# Antibody Fv designs against a DUF2630 family protein

The binder covers a mostly helical, highly charged surface of a DUF2630 family protein from Actinomycetota, where glutamates and arginines lie among a few alanines and leucines. All structures and effects on binding here come from computer prediction, not measurement.

Target: MTTQEIHTEIERASERRTELYRLLSEGHNPETAAELSELNARLDELWNEHRALRARMRFGDPEAIVKRARLEERLERAA

Starting Fv: VH: QVQLQQSGAEVKKPGSSVKVSCKASGGTFRDTIISWVRQAPGQGLEWMGGIIIIFGTANYAQKFQGRVTITADESTSTAYMELSSLRSEDTAVYYCAQRPEFRTTLKYWGKGTLVTVSS VL: SYVLTQPPSASGTPGQRVAISCSGSNSNPGMRFLHWYQQLPGAAPKLLIYSNNVRASGVPDRFSGSNSGTSASLAISRLQSEDEADYYCAAGSALESITVFGGGTKVTVL

Co-folded model of the target and the binder:
């Protein structure tokens, strides 16, 4: 999934979860409770994927990070 | 309350292609996944692929990768499955089924489309 | 890849209890929520049990399901002649359109 698709799904799933909580507050419904349980599992997976993508974007490729650090050291020494 | 209407039976020659349609009525088509499941005579259910309507993203079983194309048209609430390079082994009933949003169940099923590939 | 394994057949006499197992190849997310489909002779499959143990609308209470995480079971109590059918367990990917079916179990009412 792309970052935008993950964000879209998290928003839509969270809105649905709010609605399911409202429906369950009006009375127990096994179908609604099962949907909520599955939805919570889906949200956990979406947040895990979001966290993994954020880590890749923030920290990047380890080789690229080392390359940038070495370049910065050379520039500082030349100054 | 969702009904899936599939196109009619087809007789095809080996090497040709077939395109089966699945029109949904009721519910919110955009928010669902349409899956295609086939069943050869005397055999079990075989998942072929599915399409996430809102993203237009299709996934295919490895067995059919390169021969199957699954598409959808939101304006007509219709999904399509096209299978190319047909062989006699592709003789089967082809079902469409709908996964409601955020579910992993195939809750609604079409009645099936018999595709016969005769040499 | 995920594989769901079912016995190819099961049988019982009217009034008895029949149980069908469904086991996964490992503990993956797809085994958290297992579904069961009934296929009567000549008919399309229909949803019978979803989310491990919730009966679909119109399904008699003699059908029940359970899931221990790596193994699931469909039970038919008070077996009747109309229960003679093929039964499939299935799991789906929560993030993708993928569905995995078991091989199916033919239930025969003796």
């Amino acid at each position: 999934m792309t970052t935008q698709e993950i964000h879209t799904e998290i928003e839509r799933a969270s809105e649905r979860r709010t609605e399911l909580y409202r429906l369950l507050s009006e009375g127990h419904n096994p179908e609604t409770a099962a949907e909520l349980s599955e939805l919570n599992a889906r949200l956990d997976e979406l947040w895990n994927e979001h966290r993994a993508l954020r880590a890749r974007m923030r920290f990047g490729d380890p080789e690229a990070i080392v390359k940038r650090a070495r370049l910065e050291e050379r520039l500082e020494r030349a100054a | 309350q969702v009904q899936l209407q599939q196109s009619g039976a087809e007789v095809k020659k080996p090497g040709s292609s077939v395109k089966v349609s699945c029109k949904a009525s009721g519910g919110t088509f955009r928010d669902t996944i349409i899956s295609w499941v086939r069943q050869a005579p005397g055999q079990g259910l075989e998942w072929m692929g599915g399409i996430i309507i809102i993203f237009g993203t299709a996934n295919y079983a490895q067995k059919f990768q390169g021969r199957v194309t699954i598409t959808a048209d939101e304006s007509t609430s219709t999904a399509y499955m096209e299978l190319s390079s047909l062989r006699s082994e592709d003789t089967a009933v082809y079902y469409c089924a709908q996964r409601p949003e955020f579910r992993t169940t195939l809750k609604y099923w079409g009645k099936g489309t018999l595709v016969t590939v005769s040499s | 890849s995920y594989v769901l394994t079912q016995p190819p057949s099961a049988s019982g006499t009217p009034g008895q209890r029949v149980a069908i197992s469904c086991s996964g190849s490992n503990s993956n997310p797809g085994m958290r929520f297992l579904h069961w489909y009934q296929q009567l002779p000549g008919a399309a499959p229909k949803l019978l049990i979803y989310s491990n143990n919730v009966r679909a609308s119109g399904v008699p209470d003699r059908f029940s399901g359970s899931n221990s995480g790596t193994s699931a079971s469909l039970a038919i109590s008070r077996l009747q002649s109309e229960d003679e059918a093929d039964y499939y367990c299935a799991a789906g990917s929560a993030l993708e359109s993928i569905t995995v079916f078991g091989g199916g179990t033919k239930v025969t009412v003796l």

Residues are numbered sequentially along each chain, not by an antibody scheme. Each design mutates the running best, initially the starting Fv, and is compared with it.

Design 1. Heavy-chain I54L comes with light-chain F33H. Ile54 rests against the target's Arg12, and Phe33 against its Ser37, Glu38 and Ala41. The pair comes out ahead in the prediction and becomes the running best. Leu54 stays on Arg12, while His33 hydrogen-bonds to Ser37 and lies against Glu38. A polar ring may suit this polar patch, but neither mutation can be credited alone.

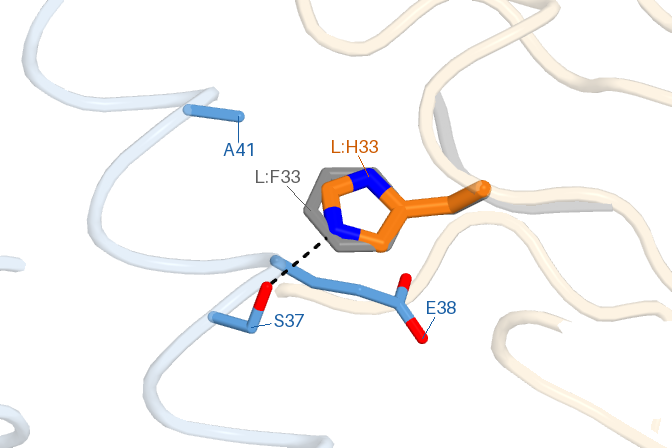
Light-chain F33H by target Ser37, Glu38 and Ala41, the old binder overlaid on the new pose, with the old side chain gray, the new orange and target residues blue. Throughout, dashed lines are the polar contacts of just the one model drawn; the text follows the consensus of the predictions, so the two can differ.

Design 2. Light-chain S51I replaces a CDR-L2 serine that hydrogen-bonds to the target's Glu38. It ranks far worse, and the complex can no longer be modelled with confidence. Isoleucine probably crowds the carboxylate while offering it no hydrogen bond.

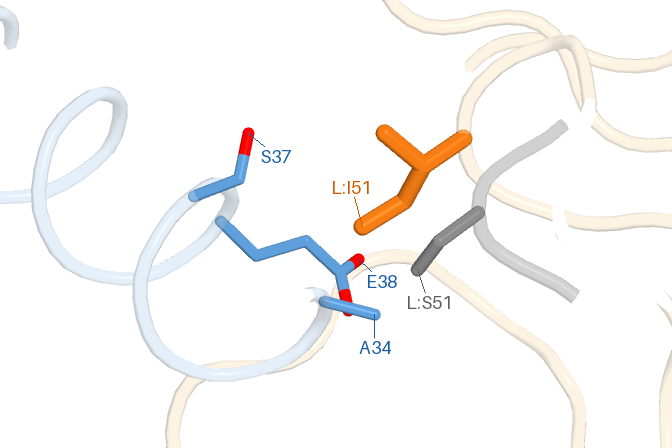
Light-chain S51I with target Ala34, Ser37 and Glu38.

Design 3. Heavy-chain R103H changes a CDR-H3 arginine that lies against the target's Glu35 and forms a salt bridge with it. The result is a large predicted loss, with no reliable pose. Histidine, shorter and mostly uncharged, is likely a poor partner for this acidic patch.

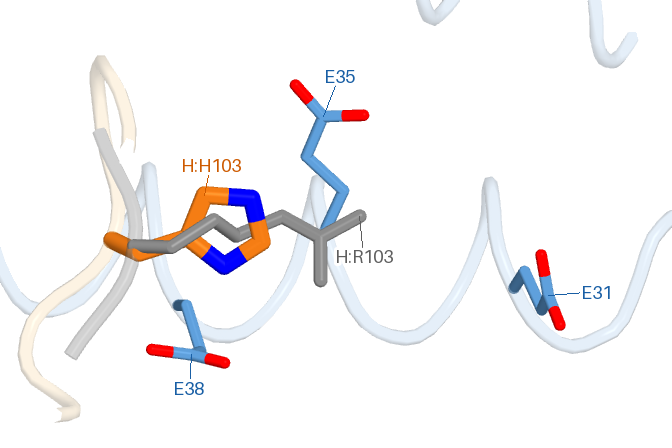
Heavy-chain R103H with target Glu31, Glu35 and Glu38.

Design 4. Heavy-chain F102Q alters the CDR-H3 residue nestled among the target's Arg12, Ala13, Arg16 and Leu39. This design falls far behind in the prediction, and its placement is uncertain. Alanine, leucine and the arginine stems offer a nonpolar surface that a polar amide presumably covers poorly.

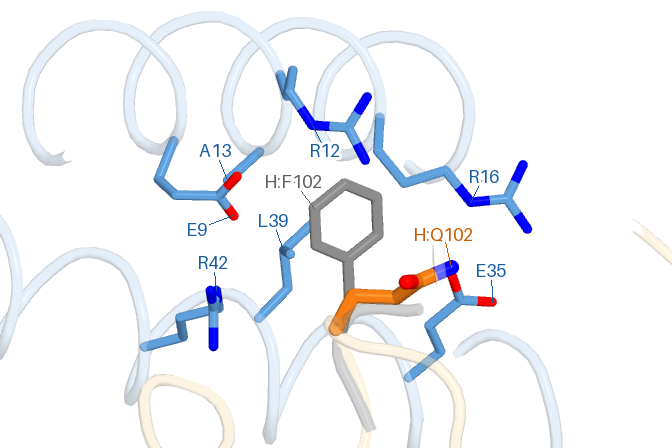
Heavy-chain F102Q, overlaid on the earlier pose, with target Glu9, Arg12, Ala13, Arg16, Glu35, Leu39 and Arg42.

Design 5. Light-chain P29D replaces a CDR-L1 proline that has no lasting contact with the target. It is expected to be a weaker binder. Asp29 makes no lasting contact either, and heavy-chain Thr104 loses a hydrogen bond to the target's Glu38. A looser loop or added negative charge could be responsible, but the contacts do not settle it.

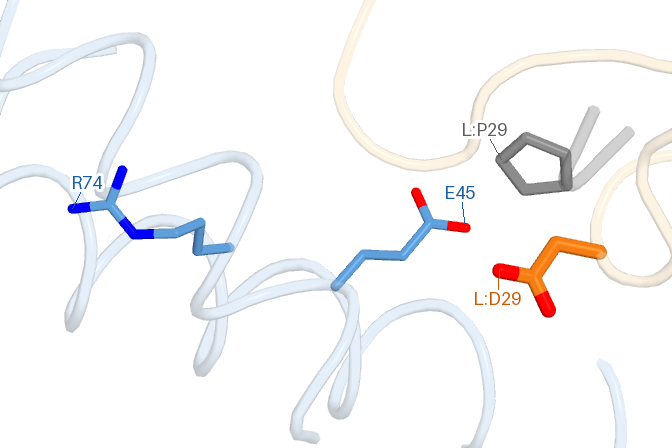
Light-chain P29D with target Glu45 and Arg74.

Design 6. The mutations are light-chain H33N/A94Y. His33 contacts the target's Ser37 and Glu38, while Ala94 in CDR-L3 touches Arg42 and hydrogen-bonds to it through the backbone. Together they rank much worse and yield no dependable pose. Losing the ring at 33 or adding a bulky one at 94 might explain this; the two cannot be separated.

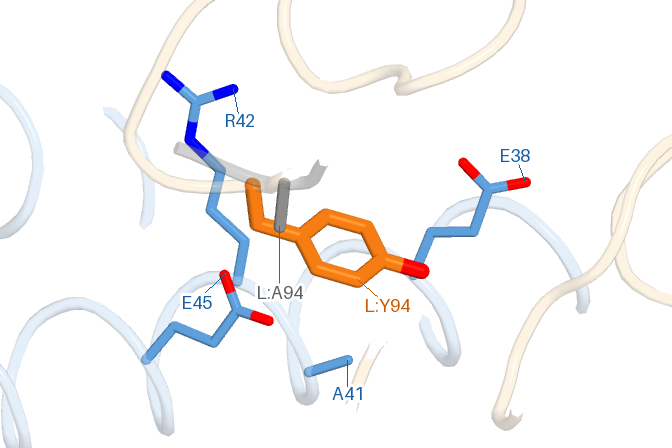
Light-chain A94Y with target Glu38, Ala41, Arg42 and Glu45.

Design 7. Heavy-chain T28N accompanies light-chain H33F. Thr28 makes no persistent target contact, and His33 hydrogen-bonds to the target's Ser37. The prediction is about level, so design 1 remains the running best. Asn28 also stays clear, Phe33 again covers Ser37, Glu38 and Ala41, and heavy-chain Thr104 loses its backbone hydrogen bond to Glu38. Broader packing may offset the missing bonds, which cautions against crediting histidine for design 1.

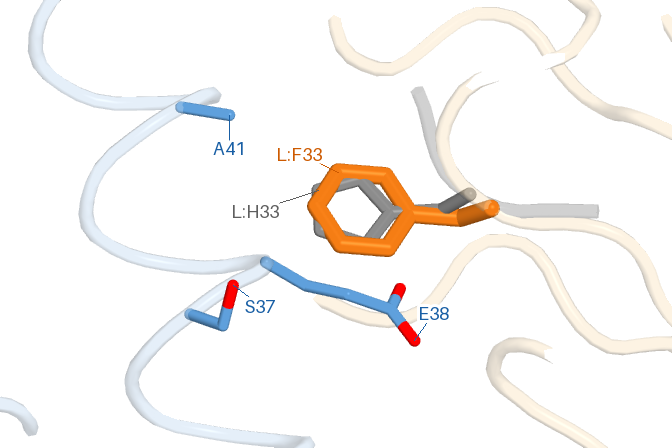
Light-chain H33F with target Ser37, Glu38 and Ala41.

Design 8. Light-chain Y50F removes the hydroxyl from a framework tyrosine that grazes the target's Glu31, Ala34 and Glu38. The design comes out behind in the prediction. Phe50 leans on Glu31. The hydroxyl may be more comfortable among these carboxylates, though no specific lost bond accounts for the result.

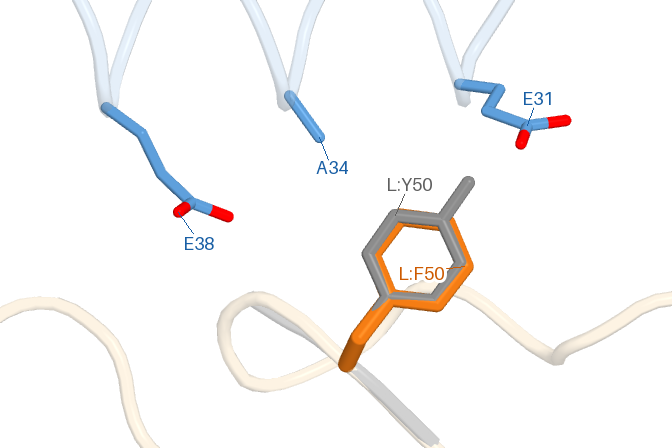
Light-chain Y50F with target Glu31, Ala34 and Glu38.

Design 9. Light-chain L95D mutates a CDR-L3 leucine seated against the target's Met1, Glu45 and Leu46. A large predicted loss follows, with no trustworthy binding position. Aspartate likely gives up hydrophobic contact with Met1 and Leu46 while bringing a like charge close to Glu45.

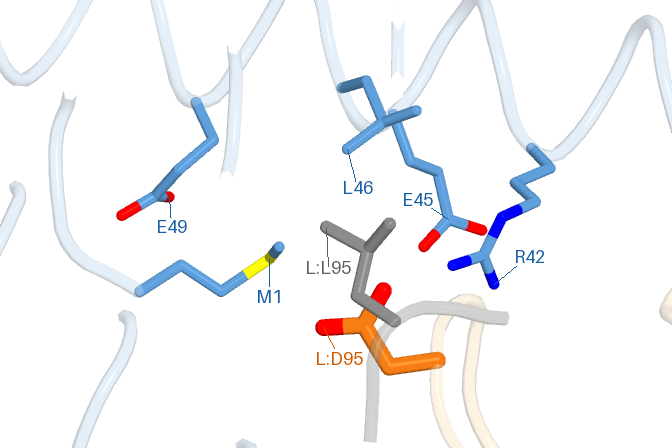
Light-chain L95D, overlaid on the earlier pose, with target Met1, Arg42, Glu45, Leu46 and Glu49.

Design 10. Light-chain A94L enlarges the alanine that touches the target's Arg42 and bonds to it through the backbone. It is expected to be a stronger binder and becomes the running best. Leu94 keeps that hydrogen bond and reaches across Ala41, Arg42 and Glu45, while light-chain Val54 gains contact with the target's Pro30. Leucine seems to fill space that alanine leaves open.

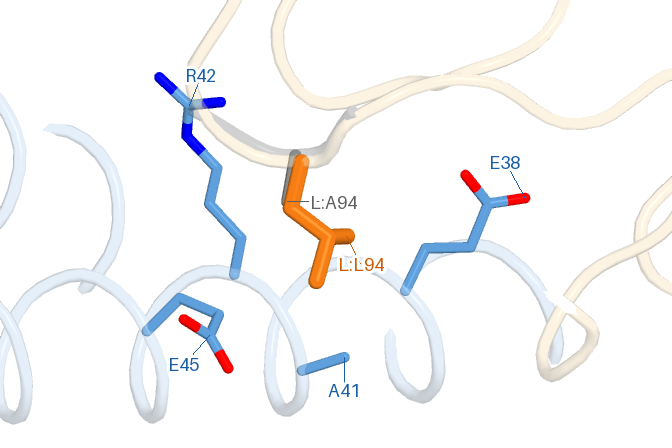
Light-chain A94L with target Glu38, Ala41, Arg42 and Glu45.

Design 11. Light-chain H33Y swaps the ring that bonds to the target's Ser37 and rests on Glu38. The ranking is essentially unchanged, and His33 stays. Tyr33 hydrogen-bonds to both the side chain and backbone of Ser37 and also covers Glu38 and Ala41, but light-chain Val54 leaves Pro30. Several aromatic rings apparently serve similarly here.

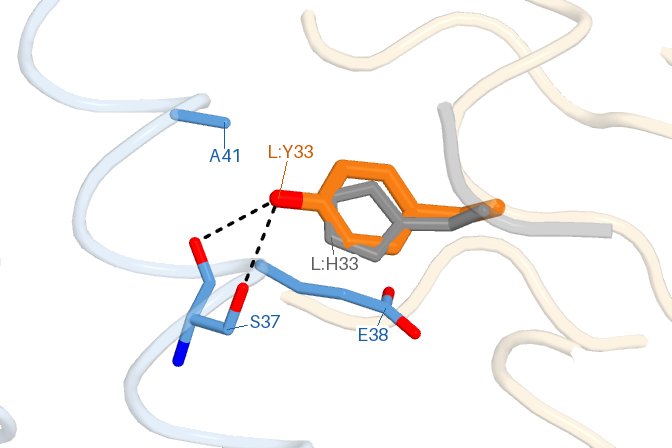
Light-chain H33Y with target Ser37, Glu38 and Ala41.

Design 12. Heavy-chain F102L replaces the ring now touching the target's Arg12, Ala13, Arg16, Leu39 and Arg42. There is no clear predicted gain or loss, and Phe102 is kept. Leu102 retains Arg16, Leu39 and Arg42. In the light chain, Pro29 meets the target's Glu45, while Val54 loses Pro30 and Leu95 loses Arg42; heavy-chain Arg99 nears the like-charged Arg42. Taken with design 4, this suggests that position 102 needs hydrophobic bulk more than aromaticity.

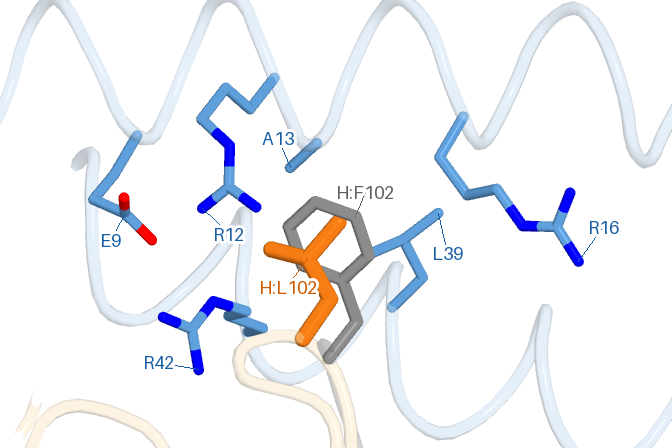
Heavy-chain F102L with target Glu9, Arg12, Ala13, Arg16, Leu39 and Arg42.

Design 13. Heavy-chain R103G is paired with light-chain H33L. Arg103 lies along the target's Glu35, its salt bridge now going to Glu38, and His33 contacts Ser37 and Glu38. The combination ranks far worse, without a convincing pose. Design 3 makes the missing arginine a plausible cause, though Leu33 may contribute.

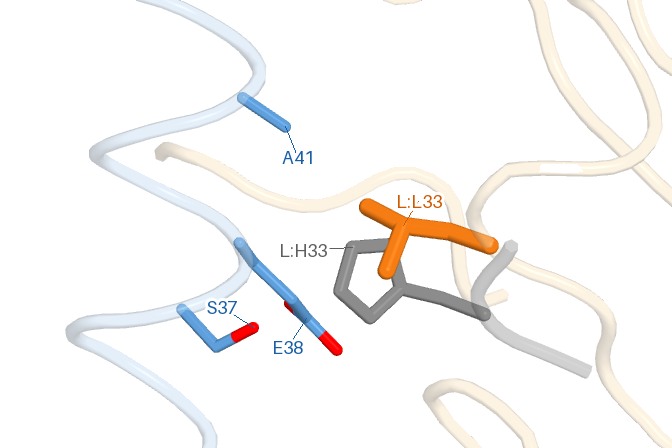
Light-chain H33L with target Ser37, Glu38 and Ala41.

Design 14. Heavy-chain F55Y adds a hydroxyl to the CDR-H2 ring lying on the target's Glu5 and Glu9. This is a predicted gain and is carried forward as the running best. Tyr55 preserves both contacts and hydrogen-bonds to Glu9. The likely benefit is that one side chain now both covers the glutamate stems and engages a carboxylate.

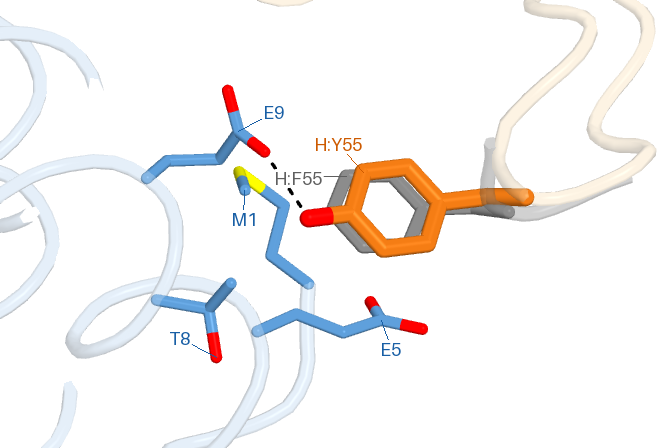
Heavy-chain F55Y with target Met1, Glu5, Thr8 and Glu9.

Design 15. Heavy-chain D31Y replaces the CDR-H1 aspartate that forms a salt bridge with the target's Arg12. The design comes out far behind in the prediction, with no well-defined pose. Tyrosine cannot supply the countercharge and may also be too large.

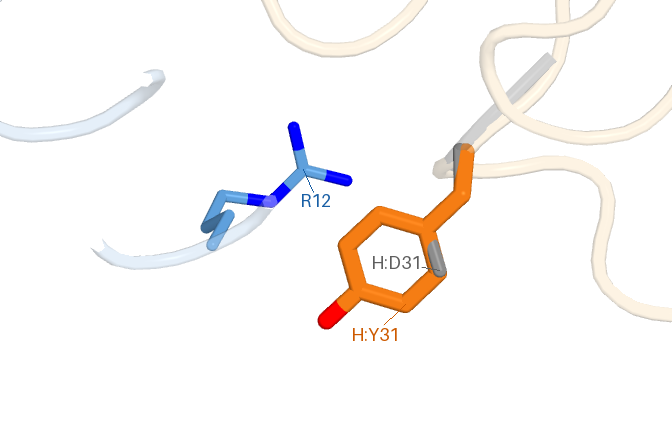
Heavy-chain D31Y, overlaid on the earlier pose, with target Arg12.

Design 16. Heavy-chain R103Y/K107L changes two basic CDR-H3 residues. Arg103 engages the target's Glu35 and Glu38, whereas Lys107 has no regular contact. The design is expected to be a much weaker binder and cannot be placed reliably. Removing positive charge opposite an acidic surface is a likely reason, although neither mutation is isolated.

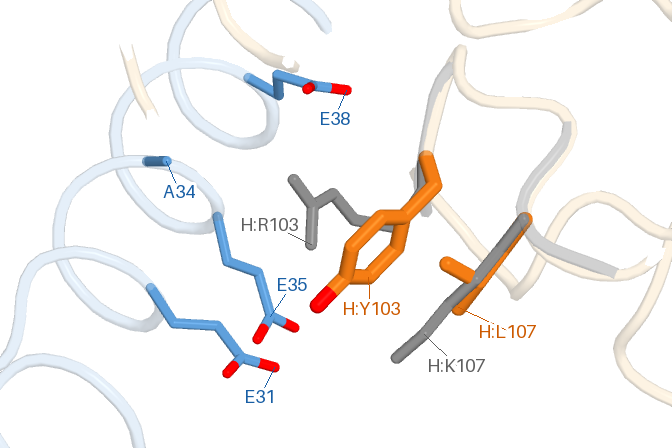
Heavy-chain R103Y/K107L, overlaid on the earlier pose, with target Glu31, Ala34, Glu35 and Glu38.

Design 17. Heavy-chain Y55T shortens the residue that covers the target's Glu5 and Glu9 and bonds to the latter. It ranks much worse. Thr55 holds no consistent target contact, though light-chain Tyr50 settles against Glu31. A hydroxyl seems to be of little use without the ring's reach and packing surface.

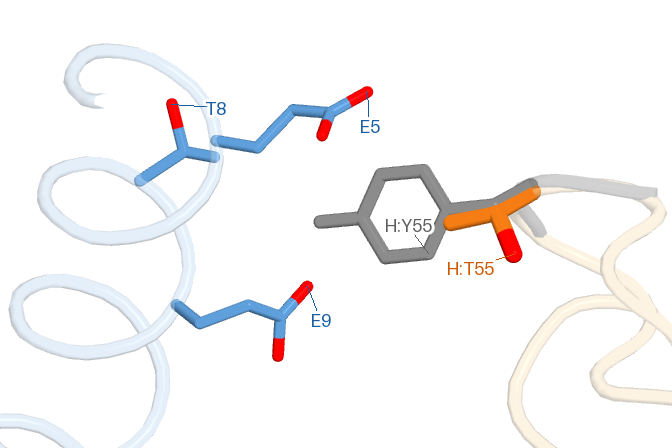
Heavy-chain Y55T with target Glu5, Thr8 and Glu9.

Design 18. Heavy-chain R103K exchanges the arginine that lies on the target's Glu35 and pairs with Glu38. The outcome is a predicted loss. Lys103 still touches Glu35 but lacks the salt bridge, and heavy-chain Phe102 loses contact with the target's Arg42. Charge alone appears insufficient; arginine's longer reach and broad guanidinium group probably matter too.

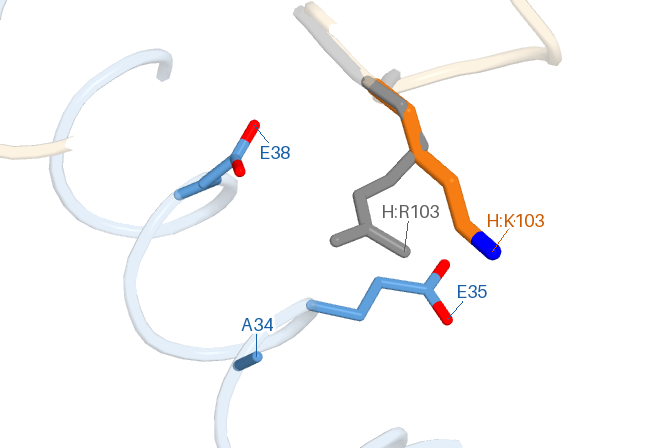
Heavy-chain R103K with target Ala34, Glu35 and Glu38.

The overall best is design 14, carrying heavy-chain I54L/F55Y and light-chain F33H/A94L. It ranks far better than the starting Fv, and its interface is predicted with confidence.

Final Fv: VH: QVQLQQSGAEVKKPGSSVKVSCKASGGTFRDTIISWVRQAPGQGLEWMGGIIILYGTANYAQKFQGRVTITADESTSTAYMELSSLRSEDTAVYYCAQRPEFRTTLKYWGKGTLVTVSS VL: SYVLTQPPSASGTPGQRVAISCSGSNSNPGMRHLHWYQQLPGAAPKLLIYSNNVRASGVPDRFSGSNSGTSASLAISRLQSEDEADYYCAAGSLLESITVFGGGTKVTVL

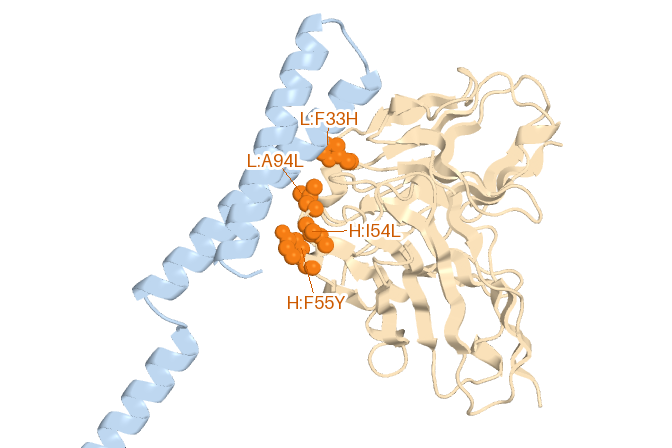
The whole final complex, with the target pale blue, the binder pale orange and side chains that differ from the start as orange spheres.

The predictions favor a binder that matches this target's charges and covers the nonpolar surface between them. Heavy-chain Asp31 and Glu101 supply acids for the target's Arg12. The target's Glu38 takes a salt bridge from heavy-chain Arg103, which also lies on Glu35, and hydrogen bonds from heavy-chain Thr104 and light-chain Ser51.

For packing, the predictions favor phenylalanine or leucine at heavy-chain 102, by the target's Arg16, Leu39 and Arg42, and leucines at light-chain 94 and 95, spanning its Met1, Ala41, Arg42, Glu45 and Leu46. Tyrosine is preferred at heavy-chain 55, over Glu5 and Glu9, and at light-chain 50. Histidine, phenylalanine and tyrosine appear comparable at light-chain 33, beside the target's Ser37.

The changes to avoid, by the same predictions, are replacing heavy-chain Arg103 (even with lysine), removing the acid at heavy-chain 31, shrinking heavy-chain 55, putting polar or charged groups at heavy-chain 102 or light-chain 95, placing a bulky nonpolar residue at light-chain 51, and introducing aspartate at light-chain 29.